Designing an antibody against a bacterial DUF7716 protein

The surface this antibody covers is a patchwork of helix, strand and loop on a bacterial DUF7716 domain-containing protein. It is rich in aspartate and glutamate, with valines and aromatic rings among them. All structures and binding effects here come from computer prediction, with no laboratory measurement behind them.

Target sequence: MRKHQELSLEQIIEQVRVDKLVSDDFCIYGKEDGELRLNSLYWVSAYPDVVEDRDIYPTDVEEQDLQLVYYGEQLIDVLSVALEEKPEASHQDLVEALNYYQQHDSFIKFED

Starting heavy-chain and light-chain variable domains: VH: QVQLVQSGAEVKKPGASVKVSCKAFGYTFTGYPIHWVRQAPGQGLEWVGWIFPSVGSTNYAQKFQGRVTMTRDTSISTAYMELSRLRSDDTAVYYCARYSYLLNALDIWGQGTMVTVSS VL: DIQMTQSPSSVSASVGDRVTIACRASESIDNRLNWYQQRPGKAPQLLIYAASKLRSGVPSRFSGSGSGTDFTLTINSLQPEDFATYYCQQSTFSLITFGGGTKLEIK

Structure prediction before any mutation:
């Protein structure tokens, strides 16, 4: 996924689904805490640096006053686990998986 | 505080199976992959595979495909690695390790479990 | 699969020396290269991640550099506790491969 761009969550999900070998060297950032939504916009940038137990965001993220939403590999894992469990998962099912992980620090288990 | 504690040493005969346990403390067990890495005496590190504890999905190194099974019990925050049809060249220390999404690395390791396979 | 080649396989050095250990990937892994230190009888410990970033608590005498296929670990002013085996490891998402290791011995 190319860094330094703004994408909707739907576009991010589609890039992960379609590009099976998507690079995981990115993070997604947003302005607000709270529930992720398909039509919300997220900024794609680099991983933060860690200095003395503090995360130091990339300059482009700090200049926009954004917050970390997902590490790239974490995002890909959440979506992959969800799709492995429910191959027919809708975009909304996948957003539910992303929100569940944010709330519980655990992967969602879909009901039959 | 965050740690992985493994089961004790095992001595087995060729053809047997061994099951090593790895109990997690101090973090949400179901949120992070657990990797298994082995080391034969005097040799380097060899990746065996990983498990996602919440759903039980696994990925095994080609060399171990068909002989290794990784499982977990989320109620006790414990991962397992079982290796079947043991051979003398399976003699090794077996480590479990947690994968950190922040660091993209194995940041917490168990103390290791010595498995000795001898006739 | 990505092959990781470490060199040298062993090195003898004295306290206070500078040592450089090389790691080469068979194809580009960008900066997804980690270094681990393993003291005798102990589990490996993460030392450096993302090619050059020190884990919290690691002394500043350790440094990592490189990207793509060629990486180095440098230890400035060796201390007695640095005599150990060092492993590089590529961390691309679904592939984990370790280098063969470099044993650092006291001269």
């Amino acid at each position: 996924m190319r860094k330094h761009q703004e994408l909707s969550l739907e576009q991010i999900i589609e890039q992960v689904r379609v590009d099976k070998l998507v690079s995981d060297d990115f993070c997604i950032y947003g302005k607000e805490d709270g529930e992720l939504r398909l039509n919300s916009l997220y900024w794609v940038s680099a991983y933060p640096d860690v200095v003395e137990d503090r995360d130091i965001y990339p300059t482009d993220v700090e200049e926009q006053d954004l917050q970390l939403v997902y590490y790239g590999e974490q995002l890909i894992d959440v979506l992959s686990v969800a799709l492995e469990e429910k191959p027919e998962a809708s975009h909304q099912d996948l957003v539910e998986a992303l929100n569940y992980y944010q709330q519980h620090d655990s992967f969602i288990k879909f009901e039959d | 505080q965050v740690q992985l504690v493994q089961s004790g040493a095992e001595v087995k005969k060729p053809g047997a199976s061994v099951k090593v346990s790895c109990k997690a403390f101090g973090y949400t067990f179901t949120g992070y992959p657990i990797h298994w890495v082995r080391q034969a005496p005097g040799q380097g590190l060899e990746w065996v595979g990983w498990i996602f504890p919440s759903v039980g999905s696994t990925n095994y190194a080609q060399k171990f495909q068909g002989r290794v099974t990784m499982t977990r019990d989320t109620s006790i925050s414990t991962a397992y690695m079982e290796l079947s049809r043991l051979r003398s060249d399976d003699t090794a220390v077996y480590y479990c390790a947690r994968y950190s999404y922040l660091l993209n690395a194995l940041d917490i390791w168990g103390q290791g479990t010595m498995v000795t396979v001898s006739s | 699969d990505i092959q990781m080649t470490q060199s040298p396989s062993s090195v003898s050095a004295s306290v206070g020396d500078r040592v450089t250990i090389a790691c080469r990937a068979s194809e580009s892994i960008d900066n997804r290269l980690n270094w681990y230190q393993q003291r005798p009888g102990k589990a490996p410990q993460l030392l450096i991640y993302a090619a050059s970033k020190l884990r919290s608590g690691v002394p500043s005498r350790f440094s990592g550099s490189g990207s793509g296929t060629d990486f180095t670990l440098t230890i400035n002013s060796l201390q007695p506790e640095d005599f150990a085996t060092y492993y590089c490891q590529q961390s691309t998402f679904s592939l984990i491969t370790f280098g063969g290791g470099t044993k650092l011995e006291i001269k």

Residues are numbered sequentially along each chain, and CDRs are the antibody's binding loops. Each step tests one mutation on the working design, the best variant so far.

1. Problem: What does heavy-chain Y101Q do in CDR-H3? Solution: Predicted binding is greatly reduced. The tyrosine lies against target Tyr71, Glu73, Gln74 and Asp77, and hydrogen bonds to Asp77. Glutamine leaves no reliable model of the complex, perhaps because an amide cannot replace the ring's broad surface.

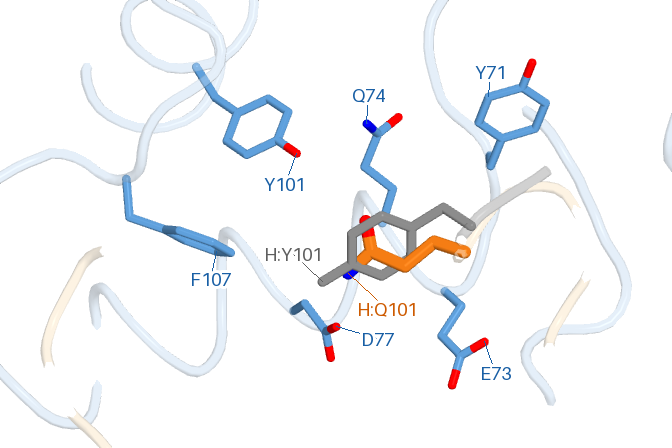
Heavy-chain Y101Q overlaid on the earlier pose near target Tyr71, Glu73, Gln74 and Asp77, with the old side chain gray, the new one orange and target residues blue. In every panel, a dashed line is a polar contact in that particular model; some don't hold up in repeat predictions, and the text doesn't count them.

2. Problem: How does light-chain F93N fare in CDR-L3? Solution: Predicted binding is essentially unchanged. Phenylalanine rests on target Ile76, while asparagine finds no lasting partner, so that hydrophobic contact seems to contribute little. The working design keeps phenylalanine.

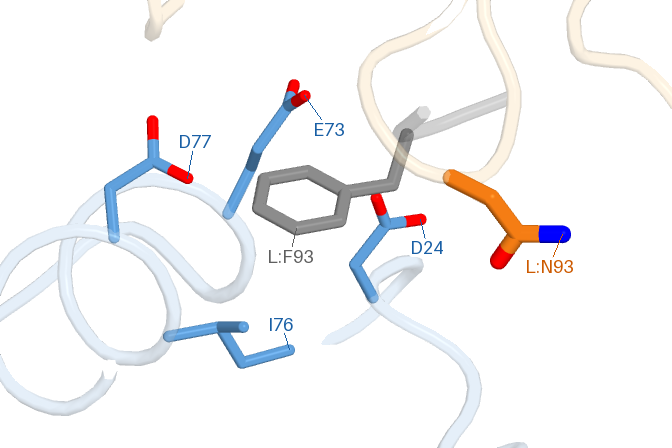
Light-chain F93N with target Asp24, Glu73, Ile76 and Asp77.

3. Problem: What follows from heavy-chain Y101N? Solution: It scores far below the working design. Asparagine is shorter than glutamine and probably cannot span the tyrosine's contacts from target Tyr71 to Asp77. The antibody's placement becomes uncertain.

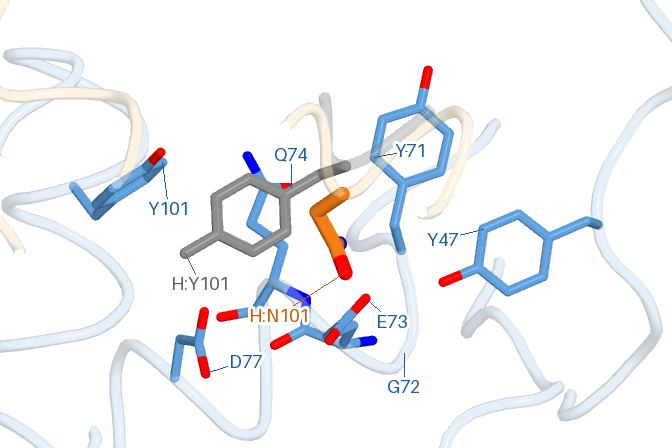
Heavy-chain Y101N overlaid on the earlier pose near target Tyr71, Glu73, Gln74 and Asp77.

4. Problem: What is the effect of light-chain R32L in CDR-L1? Solution: It is predicted to destabilize the complex. Arginine sits against target Asp24 and Asp25 and forms a salt bridge with Asp24, which leucine only grazes. Losing the charge pair probably outweighs a new hydrogen bond from heavy-chain Thr28 to target Asp105.

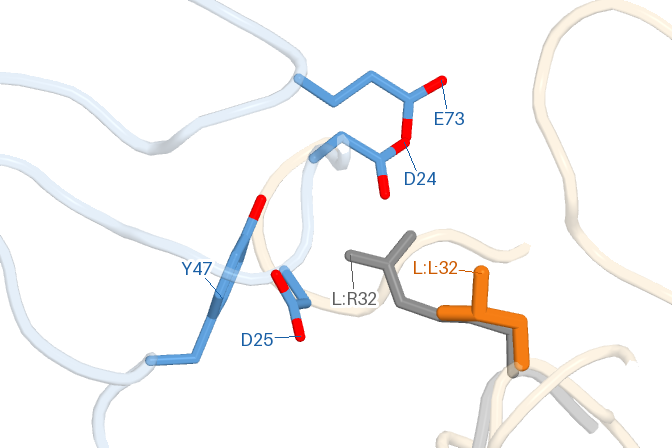
Light-chain R32L with target Asp24, Asp25, Tyr47 and Glu73.

5. Problem: What happens with light-chain S94H in CDR-L3? Solution: Predicted binding is improved. Serine has no consistent contact with the target, whereas histidine hydrogen bonds to target Asp77. Its greater reach likely brings a donor within range of the carboxylate. The mutation joins the working design.

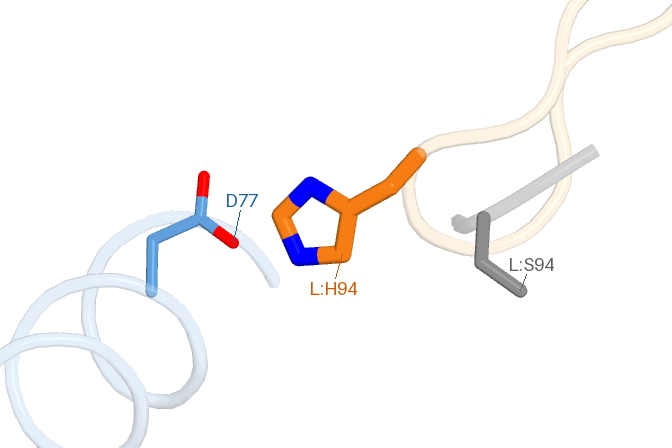
Light-chain S94H with target Asp77.

6. Problem: How does heavy-chain Y101F compare? Solution: Predicted binding is sharply reduced, and no dependable pose emerges. Phenylalanine keeps the ring but lacks the hydroxyl, which suggests that tyrosine's hydrogen bond to target Asp77 matters alongside its packing.

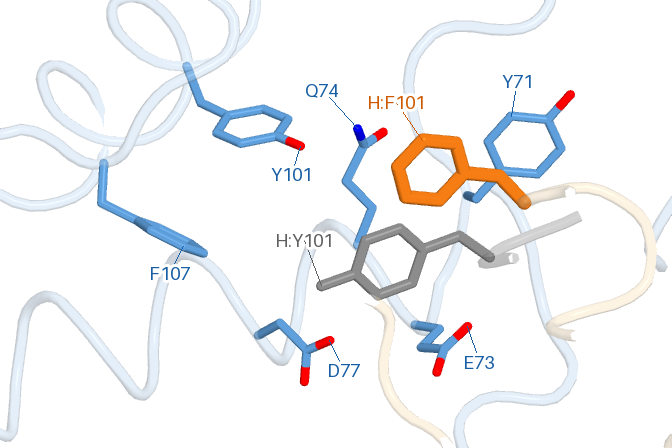
Heavy-chain Y101F with target Tyr71, Glu73, Gln74 and Asp77.

7. Problem: What does heavy-chain S57I do in CDR-H2? Solution: It scores above the working design. Serine's hydrogen bond to target Glu84 gives way to isoleucine packing against Val81 and Glu84, and heavy-chain Asn104 gains a hydrogen bond to target Tyr47. Covering the nonpolar valine plausibly repays the lost bond. Isoleucine is carried forward.

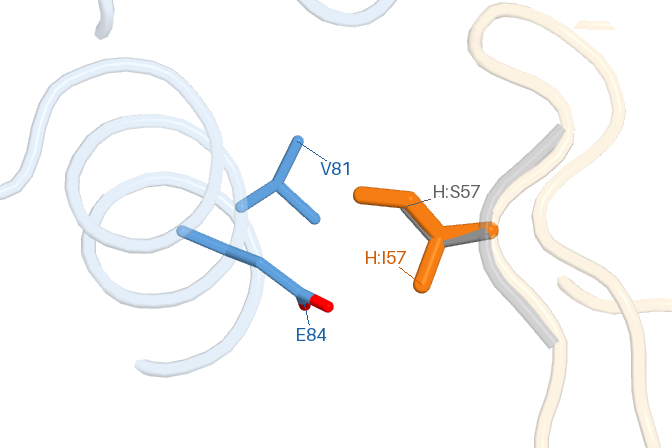
Heavy-chain S57I with target Val81 and Glu84.

8. Problem: How does light-chain R32S fare? Solution: Predicted binding is reduced. Arginine now forms salt bridges with target Asp24 and Glu73, and serine holds neither, although light-chain Phe93 picks up contacts with target Ser23 and Asp24. Together with the leucine result, this points to a preference for positive charge.

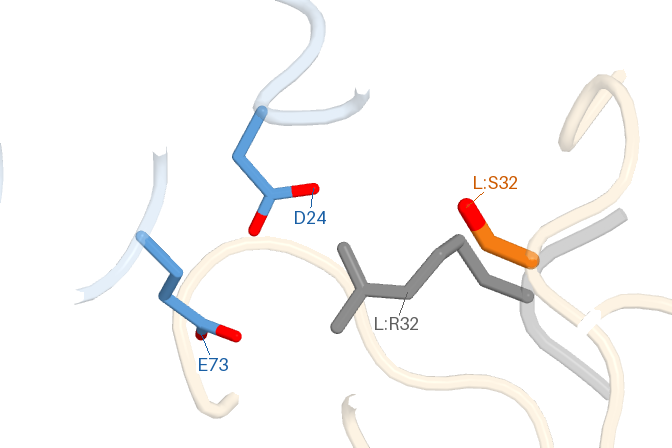
Light-chain R32S with target Asp24 and Glu73.

9. Problem: What comes of heavy-chain F52R in CDR-H2? Solution: It is predicted to destabilize the complex severely. Phenylalanine nestles against target Asp77, Val81 and Phe107, while the arginine variant cannot be placed with confidence. This largely hydrophobic spot appears to suit a ring better than a charge, despite the nearby aspartate.

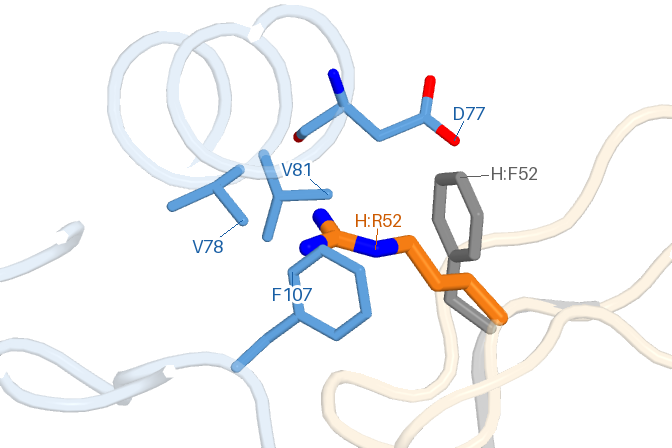
Heavy-chain F52R overlaid on the earlier pose near target Asp77, Val78, Val81 and Phe107.

10. Problem: What is the effect of heavy-chain S54H in CDR-H2? Solution: It scores below the working design. Serine touches target Phe107 and hydrogen bonds to its backbone. Histidine keeps both interactions, adds packing against target Ser106 and Lys109, and bonds to Lys109 through its own backbone. Meanwhile, heavy-chain Thr30 trades its hydrogen bond with the target Asp105 backbone for one with Ser106. These contacts do not readily explain the decline.

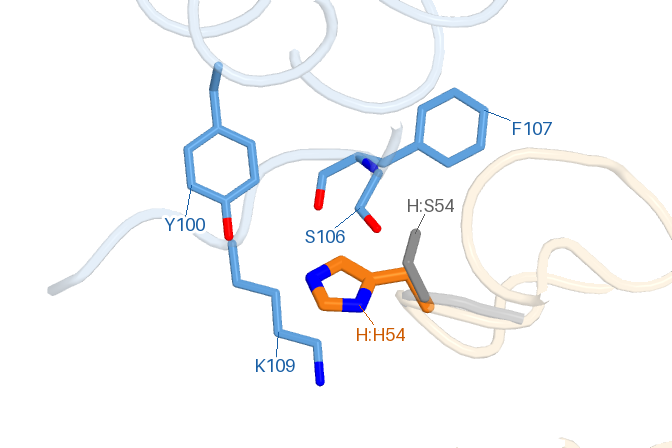
Heavy-chain S54H with target Tyr100, Ser106, Phe107 and Lys109.

11. Problem: What about heavy-chain S54D? Solution: Predicted binding is reduced here too. Aspartate retains the bond to the target Phe107 backbone and adds contact with Ser106. Among other shifts, heavy-chain Val55 loses target Lys109 and heavy-chain Ile57 loses target Glu84. Both replacements are larger than serine, so extra bulk may unsettle the neighboring residues.

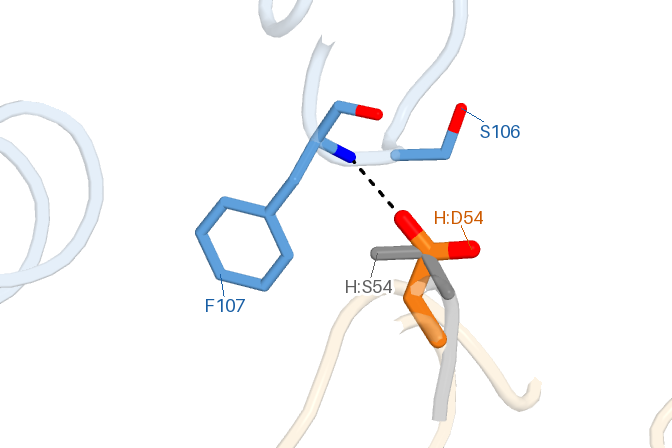
Heavy-chain S54D with target Ser106 and Phe107.

12. Problem: What happens with heavy-chain P33E in CDR-H1? Solution: It scores far below the working design. Proline only brushes target Asp77, whereas glutamate puts a negative charge beside it. Heavy-chain Ser54 also loses its bond to target Phe107, and heavy-chain Val55 its contact with target Lys109. Repulsion is a likely cause, perhaps compounded by losing proline's rigidity.

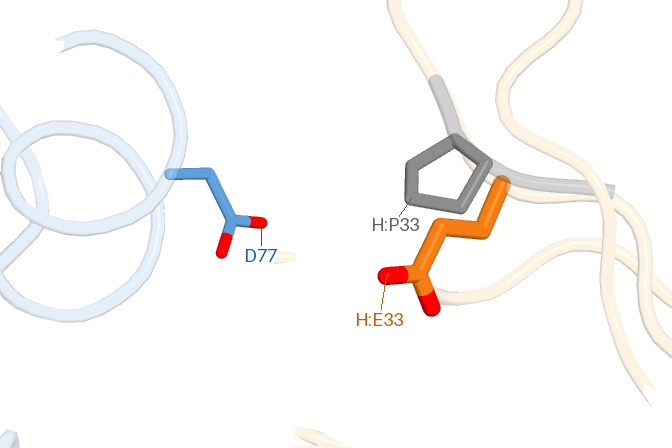
Heavy-chain P33E with target Asp77.

13. Problem: How does heavy-chain Y101T fare? Solution: Predicted binding is greatly reduced, leaving no trustworthy pose. Threonine has a hydroxyl, but its short side chain probably cannot both reach target Asp77 and cover Tyr71, Glu73 and Gln74 as tyrosine does.

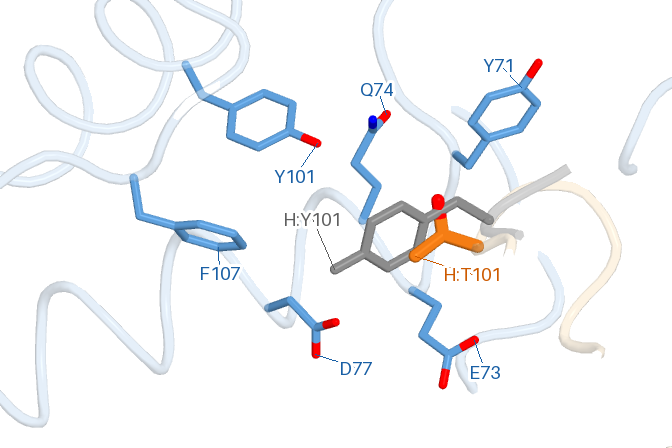
Heavy-chain Y101T overlaid on the earlier pose near target Tyr71, Glu73, Gln74 and Asp77.

14. Problem: What follows from heavy-chain G31K in CDR-H1? Solution: It is predicted to stabilize the complex substantially. Glycine uses its backbone to hydrogen bond with target Tyr101 and Asp105. Lysine keeps the first bond and replaces the second with packing and a salt bridge to Asp105, the likely source of the gain. Heavy-chain Thr30 and Leu102 add contacts with target Ser106 and Pro48, respectively, while heavy-chain Ser54 and Val55 shed some packing. Lysine enters the working design.

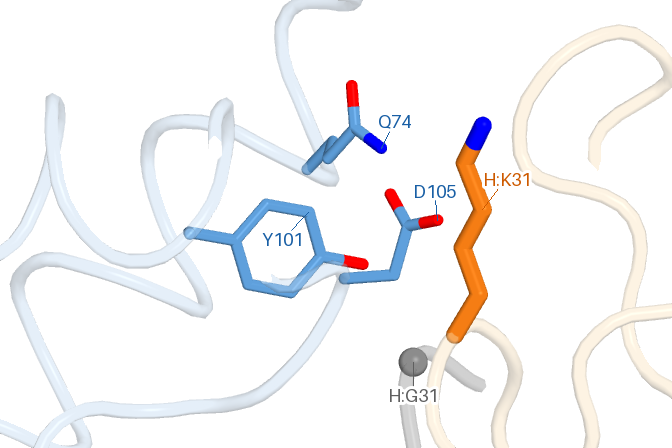
Heavy-chain G31K with target Gln74, Tyr101 and Asp105.

15. Problem: What does heavy-chain Y101N do in the current working design? Solution: Predicted binding is again sharply reduced, and the pose is unresolved. The mutations adopted since step 3 apparently cannot make up for the tyrosine's packing and its bond to target Asp77.

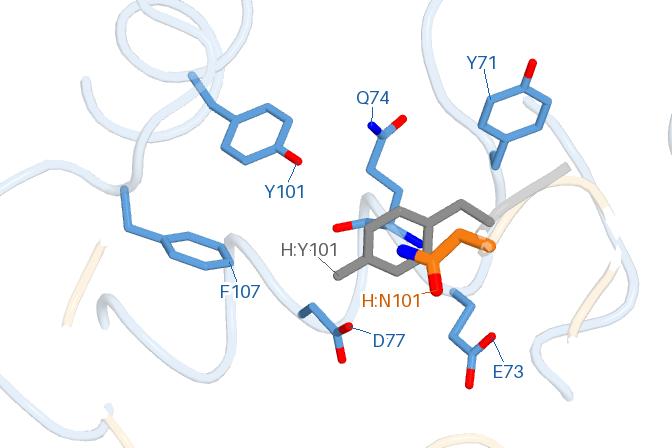
Heavy-chain Y101N overlaid on the working design's pose near target Tyr71, Glu73, Gln74 and Asp77.

The best design overall combines light-chain S94H with heavy-chain S57I and G31K. It scores far above the start, and its interface is predicted with confidence.

Final sequences: VH: QVQLVQSGAEVKKPGASVKVSCKAFGYTFTKYPIHWVRQAPGQGLEWVGWIFPSVGITNYAQKFQGRVTMTRDTSISTAYMELSRLRSDDTAVYYCARYSYLLNALDIWGQGTMVTVSS VL: DIQMTQSPSSVSASVGDRVTIACRASESIDNRLNWYQQRPGKAPQLLIYAASKLRSGVPSRFSGSGSGTDFTLTINSLQPEDFATYYCQQSTFHLITFGGGTKLEIK

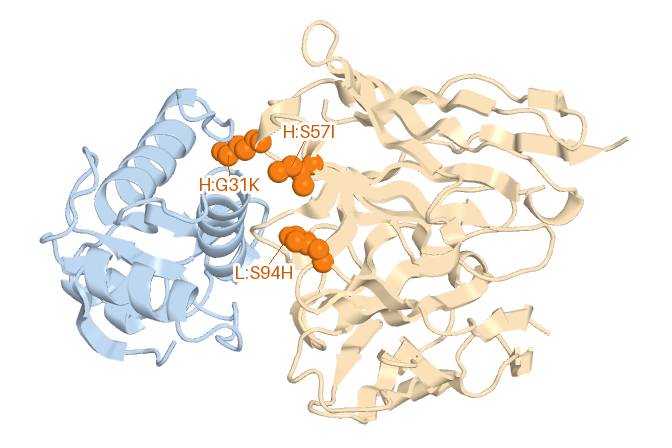
The final complex, with the target pale blue, the antibody pale orange and the side chains from light-chain S94H and heavy-chain S57I and G31K as orange spheres.

Against this target, the predictions favor an aromatic core. Heavy-chain Tyr101 seems to need both ring and hydroxyl to engage the stretch from target Tyr71 to Asp77, while heavy-chain Phe52 covers target Val81 and Phe107. A hydrophobic isoleucine at heavy-chain position 57 adds to the cover on that valine.

Around the core, they favor positive charges and hydrogen bond donors facing particular acids: heavy-chain Lys31 for target Asp105, light-chain Arg32 for target Asp24 and Glu73, and light-chain His94 for target Asp77. Heavy-chain position 54 does best with the smallest residue tried, serine, and light-chain position 93 tolerates either phenylalanine or asparagine.

The predictions argue against replacing heavy-chain Tyr101, neutralizing light-chain Arg32, placing an acid at heavy-chain position 33, or putting arginine at heavy-chain position 52. Even on this acidic surface, the predicted value of a positive charge depends on where it sits and what it replaces.